# An antibody Fv against a bacterial DUF952 domain-containing protein

The starting design was an antibody Fv, with each chain numbered sequentially: VH: QVQLQQWGAGLLKPSETLSLTCGVYGESVRRYSSSWVRQPPGKRLEWIGEILPDGDTKYHPSLKSRVTISLDMSKNQFSLNLTSVTAADTAVYFCARARSSESPFFDPWGQGTLVTVSS VL: DIQMTQSPSFVSASVGDRVTITCRASQGSNYGPAWYQQKPGKAPKLVIYATNKLESGVPSRFSGSGSGTEFTLTISSLQPEDFATYYCQHFYKYTSFGQGTKLEIK

Its target was a bacterial DUF952 domain-containing protein: MIYHLIEKNIWKKVENEYRPESLDNEGFIHFSTEDQVDGTYQRFYINKDMYLLVIDESKLKAELKYEEADGMSFPHLYGPLNLDAVKEVQDYKYNG

A model of the two together, with the target as the first chain:
Amino acid sequence: MIYHLIEKNIWKKVENEYRPESLDNEGFIHFSTEDQVDGTYQRFYINKDMYLLVIDESKLKAELKYEEADGMSFPHLYGPLNLDAVKEVQDYKYNG
Amino acid sequence: QVQLQQWGAGLLKPSETLSLTCGVYGESVRRYSSSWVRQPPGKRLEWIGEILPDGDTKYHPSLKSRVTISLDMSKNQFSLNLTSVTAADTAVYFCARARSSESPFFDPWGQGTLVTVSS
Amino acid sequence: DIQMTQSPSFVSASVGDRVTITCRASQGSNYGPAWYQQKPGKAPKLVIYATNKLESGVPSRFSGSGSGTEFTLTISSLQPEDFATYYCQHFYKYTSFGQGTKLEIK
């Protein structure tokens, strides 16, 4: 399983597929392994209301690459997220 | 190789606004986050804040009321404004970029600009 | 607020010596720390990132270790070009730096 933090107000507007700005600006969507989620929240999403998407990698239609950044390997999806790959939508709660 | 070049006025009077610009060469300013860090003479590095690729900003709580960091997409630059300066704001100011899109480590850094606030 | 304590503040050592610098943070982080080398009049240079990863072009005599709230930078055989001030960087919600360790060679 891989994971994606998304602001609740943005997720509520997603209909057929998810195309965040990073897809246009960087060419891929940022995902996290389980151990990377809290760090990603601290880095980018402090004080925002977030859902945590739980993603079944086997159902992804776009190419998933694990790419190294600063000694860690991050999942990057090179195309839009097809919504049938979303296994769960969890309420994200950061304890720290 | 990515390089940063910074410029701006280095001598200010109290109450003026510090304004510095950092040009990014070799990649888009939108690729990774952009930060400002300062170093008062003889003291430690102090993180000021950053602007994320999506335009969101984070500032150190002690400076938040006086700091603005901005992107200029057309010039591939980012900037720092620090209002109402005092002698305590005298420092060498560095721009820096995140080494990657996920992590907070800095590489590369600009050459530094000494900003002196007269008494 | 994150409190960063770096020790020692000064080291005077000889070429060939082993030097260890310690950094302690008041809060743990999901990001391992970085270490920067700064020479007078220059910008900091990244040496170690993610606790123990060596930046490209940095000599293998530099190493990093640690976990939780305590981290070390080690230079296994000090060379003349290693004269500098060394800073640790910690990230928890925002970036904090240690106060620095000035390394002087006798």

The Fv sat around a target helix bearing G39, Q42, R43 and F44. Light N30, Y31, F91 and Y92 lay against it, while heavy E50 formed a salt bridge with target R43 and heavy L52 touched target F44. Heavy CDR3 reached target H30, D70 and H76. Every structure here, and every gain or loss, was computed rather than measured.

## Light Y31V and Y49R

With light Y31V and Y49R, the design ranked lower than the start. Light Y31 had hydrogen-bonded to the backbone of target G39 and rested against target R43 and M72, while light Y49 had touched target D70. Valine cannot make that side-chain bond, but the variant had no reliable pose, and neither swap could be blamed alone.

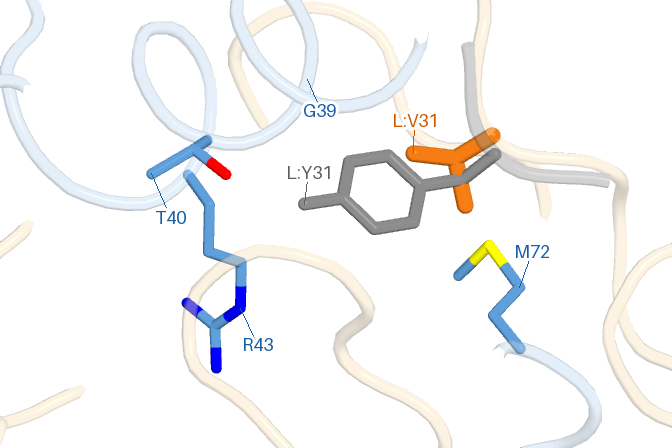
Light Y31V overlaid on the earlier pose (old side chain gray, new orange), near target G39, R43 and M72 (blue). These views use one predicted model apiece and draw its polar contacts as dashes; the text goes by what most predictions agree on, which may be fewer bonds.

## Heavy L52W and light K93W

Heavy L52W with light K93W gave a poorer predicted binder than the start. The original residues had touched target F44 and I46, respectively. Tryptophan may have been too bulky, although the new complex was too uncertain to show this.

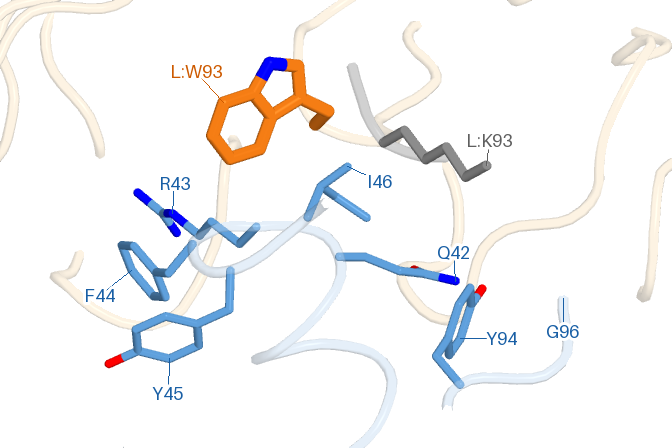
Light K93W near target Q42, I46 and Y94.

## Heavy L52K and S101P

Predicted affinity fell with heavy L52K and S101P. Lysine put a charge where leucine had met target F44, and proline may have constrained a loop that had only brushed target E26, H30 and F44. No dependable pose emerged to test either idea.

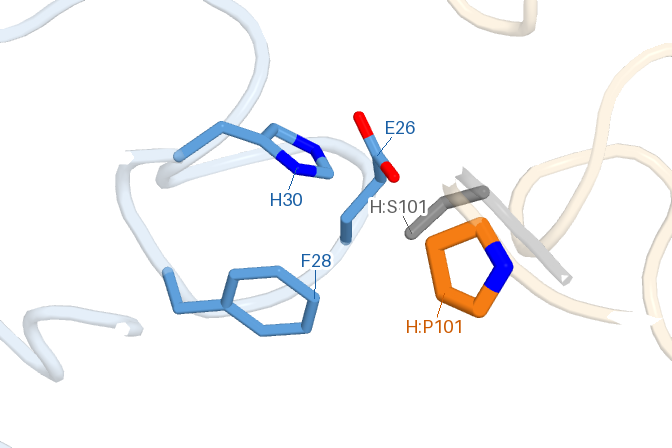
Heavy S101P near target E26, F28 and H30.

## Heavy E102Y and F105Y

Heavy E102Y and F105Y together ranked higher, giving a new running best. Heavy Y102 kept glutamate's hydrogen bonds to target H30 and H76 and its contact with target F74. It added packing against target H30 and A69 and a backbone hydrogen bond to target R43. Heavy Y105 only grazed target D70, so Y102 seemed the likelier contributor, though it was not tested alone.

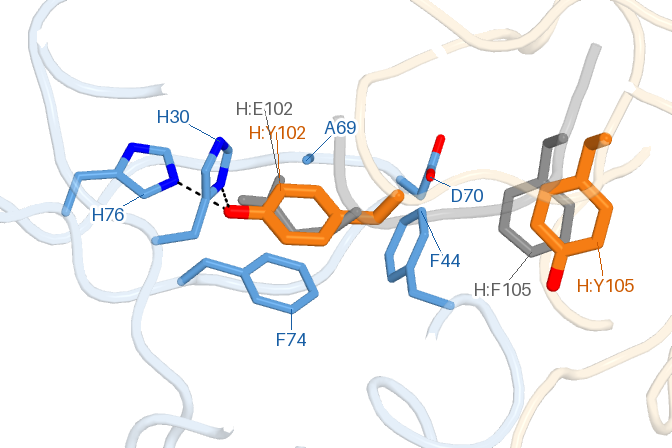
Heavy E102Y and F105Y near target H30, D70, F74 and H76.

## Light K53E

Light K53E was predicted to boost binding and was carried forward. Lysine had scarcely reached target G71, and glutamate made no lasting contact. The benefit may have been indirect, since light N30 and the backbone of light F91 gained hydrogen bonds to target Q42.

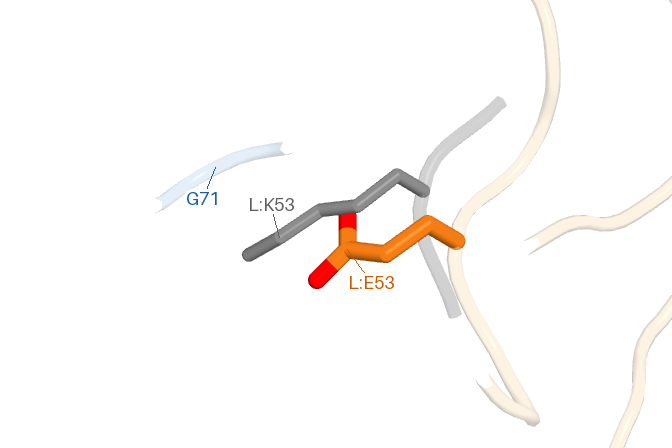
Light K53E near target G71.

## Light N30E and Y31K

The design with light N30E and Y31K ranked far lower than the running best. Light N30 had hydrogen-bonded to target Q42 and Y94, and light Y31 had covered target G39, Q42 and R43. An acid beside target D38, or the missing ring, might have been responsible, but the variant could not be placed reliably.

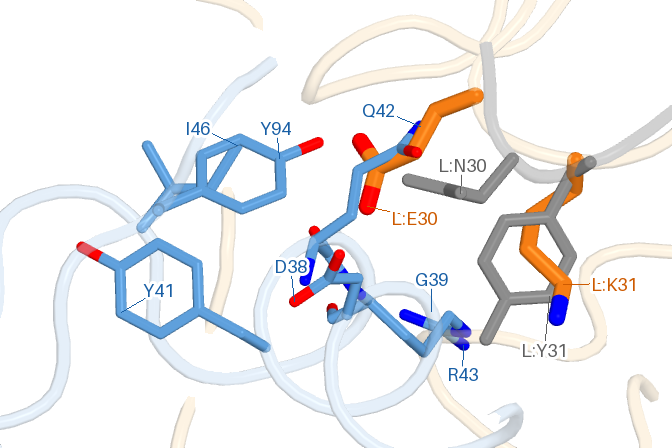
Light N30E and Y31K overlaid on the earlier pose, near target D38, G39, Q42 and R43.

## Heavy L52D and light Y92Q

Heavy L52D and light Y92Q were expected to reduce affinity greatly. Leucine had contacted target F44, while tyrosine had lain against target Q42 and hydrogen-bonded to the backbone of target G96. Lost nonpolar surface was a plausible cause, though the new pose remained unresolved.

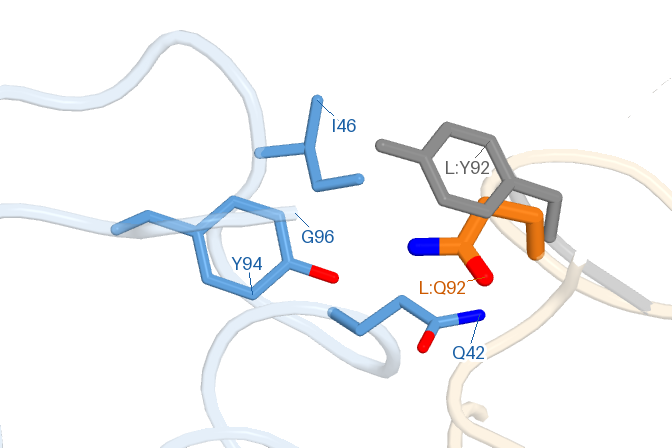
Light Y92Q overlaid on the earlier pose, near target Q42, I46 and G96.

## Heavy D56T

Predicted affinity rose with heavy D56T, which joined the running best. Aspartate had formed a salt bridge with target K48, whereas threonine had no stable partner. The contacts did not explain the gain.

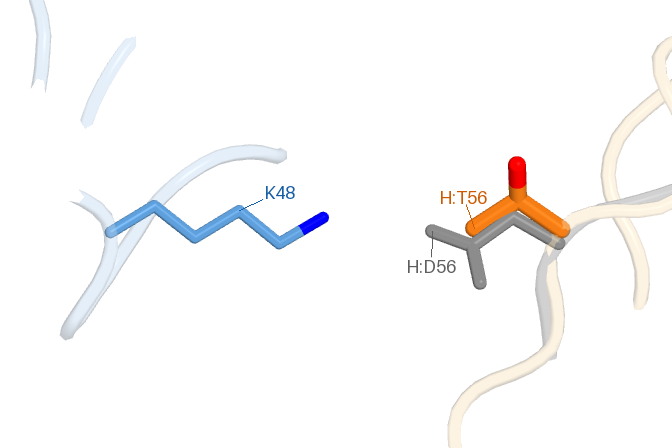
Heavy D56T near target K48.

## Light Y31W

Light Y31W made a poorer predicted binder. Tryptophan kept the hydrogen bond to the backbone of target G39 but traded contact with target Q42 for M72. Light F91 and Y92 also lost their backbone hydrogen bonds to target Q42, suggesting that the larger ring disturbed its neighbors.

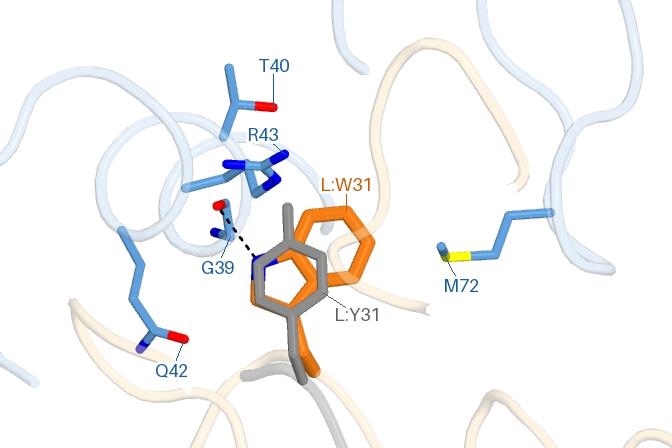
Light Y31W near target G39, Q42, R43 and M72.

## Heavy A98G and light N30Y

Heavy A98G with light N30Y was expected to enhance affinity, and both swaps were kept. Light Y30 gave up asparagine's side-chain hydrogen bonds, retained the backbone bond to target Q42, and lay across target G39 and M72. Heavy residue 98 had no steady contact in either form, but heavy P53, D54 and Y102 gained packing against target N25, E21 and T40, respectively. The new ring, a more flexible loop, or both may have helped.

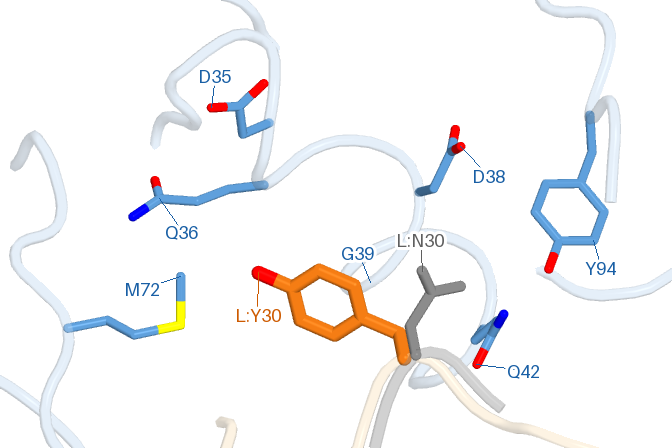
Light N30Y near target G39, Q42, M72 and Y94.

## Heavy D54K and light F91D

Predicted affinity fell steeply with heavy D54K and light F91D. Lysine exchanged contact with target E21 for a hydrogen bond to target Y45. Light D91 made a backbone bond to target Q42 but lost phenylalanine's packing against target R43, and light Y31 lost its bond to target G39. That arginine may favor a ring here over an opposite charge, although the paired swaps left this uncertain.

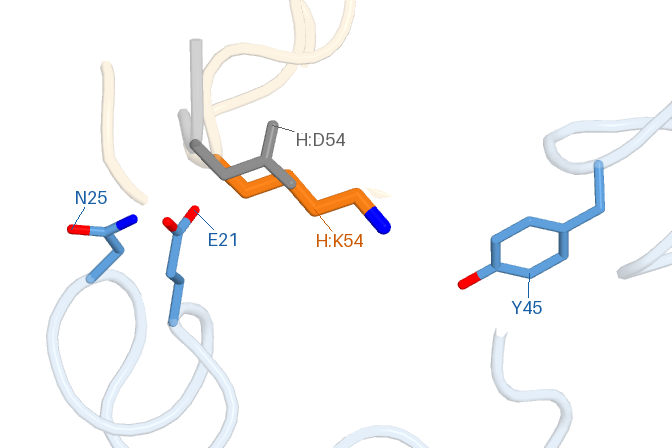
Heavy D54K near target E21, N25 and Y45.

## Light S29H

Light S29H alone ranked far lower. Serine had hydrogen-bonded to target Q42, which histidine merely brushed, and heavy-chain contacts with target E21, N25 and E26 also disappeared. A small hydroxyl side chain apparently fitted this spot better than an imidazole ring.

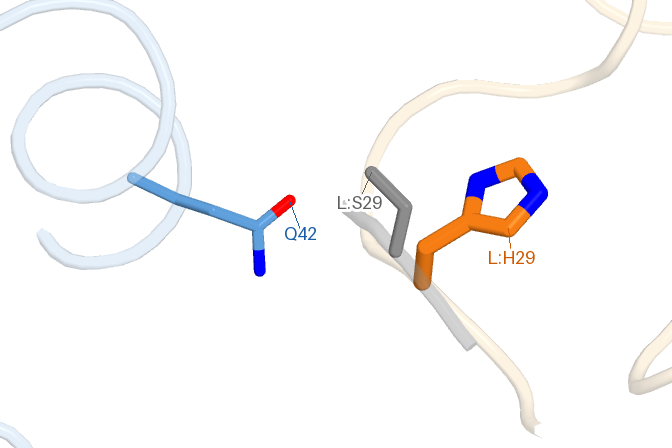
Light S29H near target Q42.

## Heavy S33Y and light Y30S

Heavy S33Y and light Y30S were predicted to diminish binding sharply. Heavy Y33 gained packing against target R43, but light S30 kept only the backbone bond to target Q42, losing contact with target G39 and M72. Either that loss or crowding around the arginine could have outweighed the new contact.

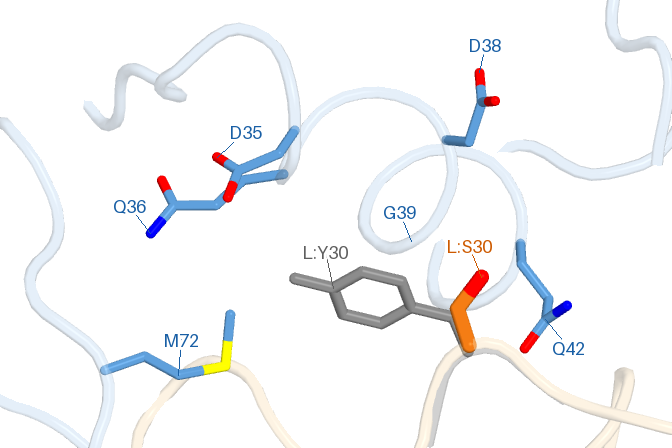
Light Y30S near target G39, Q42 and M72.

## Heavy Y102V and Y105H

Heavy Y102V and Y105H produced a much poorer predicted binder. Valine still touched target F44 and kept the backbone bond to target R43, but no longer reached target H30 or T40. Histidine lost contact with target D70. The smaller side chains probably left this surface underfilled.

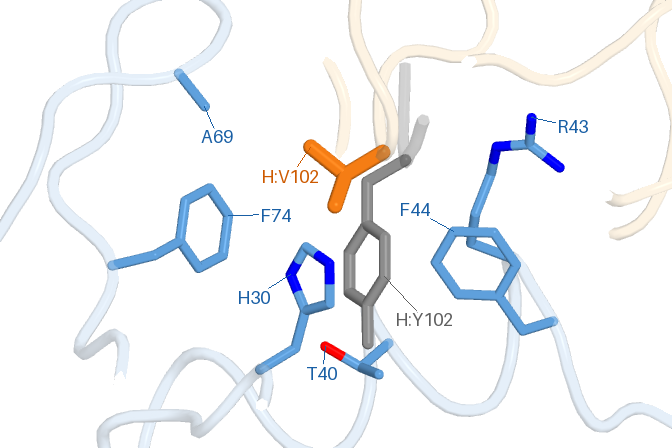
Heavy Y102V near target H30, T40, R43 and F44.

## Heavy Y105R and light Y31H

With heavy Y105R and light Y31H, the design ranked far lower. Heavy Y105 had rested on target D70, and light Y31 on target G39 and R43. Arginine might in principle pair with aspartate, but no trustworthy pose emerged, leaving the loss of the tyrosines as a tentative explanation.

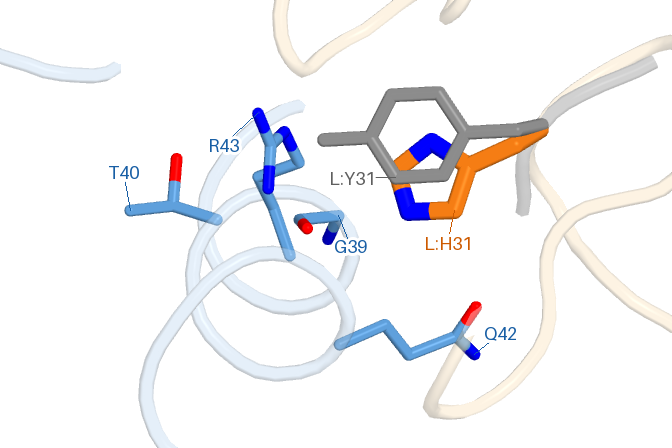
Light Y31H overlaid on the earlier pose, near target G39, Q42 and R43.

## The final design and what the target wanted

The overall best carried heavy D56T, A98G, E102Y and F105Y with light N30Y and K53E, and ranked far higher than the start.

Its sequence was: VH: QVQLQQWGAGLLKPSETLSLTCGVYGESVRRYSSSWVRQPPGKRLEWIGEILPDGTTKYHPSLKSRVTISLDMSKNQFSLNLTSVTAADTAVYFCARGRSSYSPYFDPWGQGTLVTVSS VL: DIQMTQSPSFVSASVGDRVTITCRASQGSYYGPAWYQQKPGKAPKLVIYATNELESGVPSRFSGSGSGTEFTLTISSLQPEDFATYYCQHFYKYTSFGQGTKLEIK

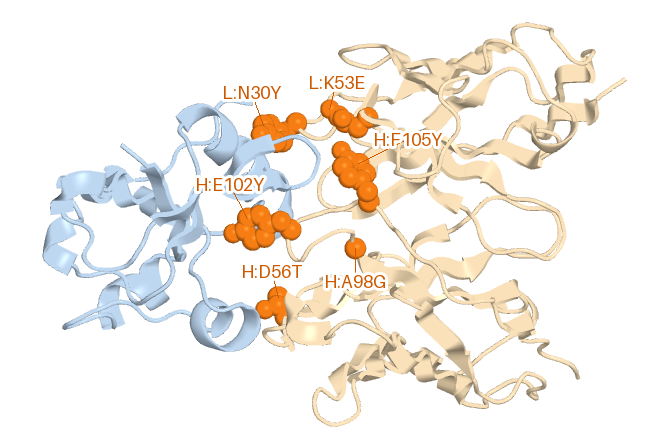
The final complex, with the target pale blue, the binder pale orange and the changed side chains as orange spheres.

The predictions favored aromatic side chains around the target helix from G39 to F44. In the confidently modelled final interface, these were tyrosines at light 30, 31 and 92 and heavy 102, with phenylalanine at light 91. A small serine at light 29 hydrogen-bonded to target Q42, and a nonpolar leucine at heavy 52 met target F44. Heavy Y105 lay against target D70. Salt bridges joined heavy E50 to target R43 and heavy R99 to target D70, though neither was tested by a swap.

At the margins, the predictions favored light E53 and heavy T56 despite their lack of steady contacts. They disfavored enlarging light S29 to histidine or light Y31 to tryptophan. On the less direct evidence of paired swaps, they also disfavored replacing heavy L52 with a bulky or charged residue, or exchanging the interface rings for smaller or charged side chains.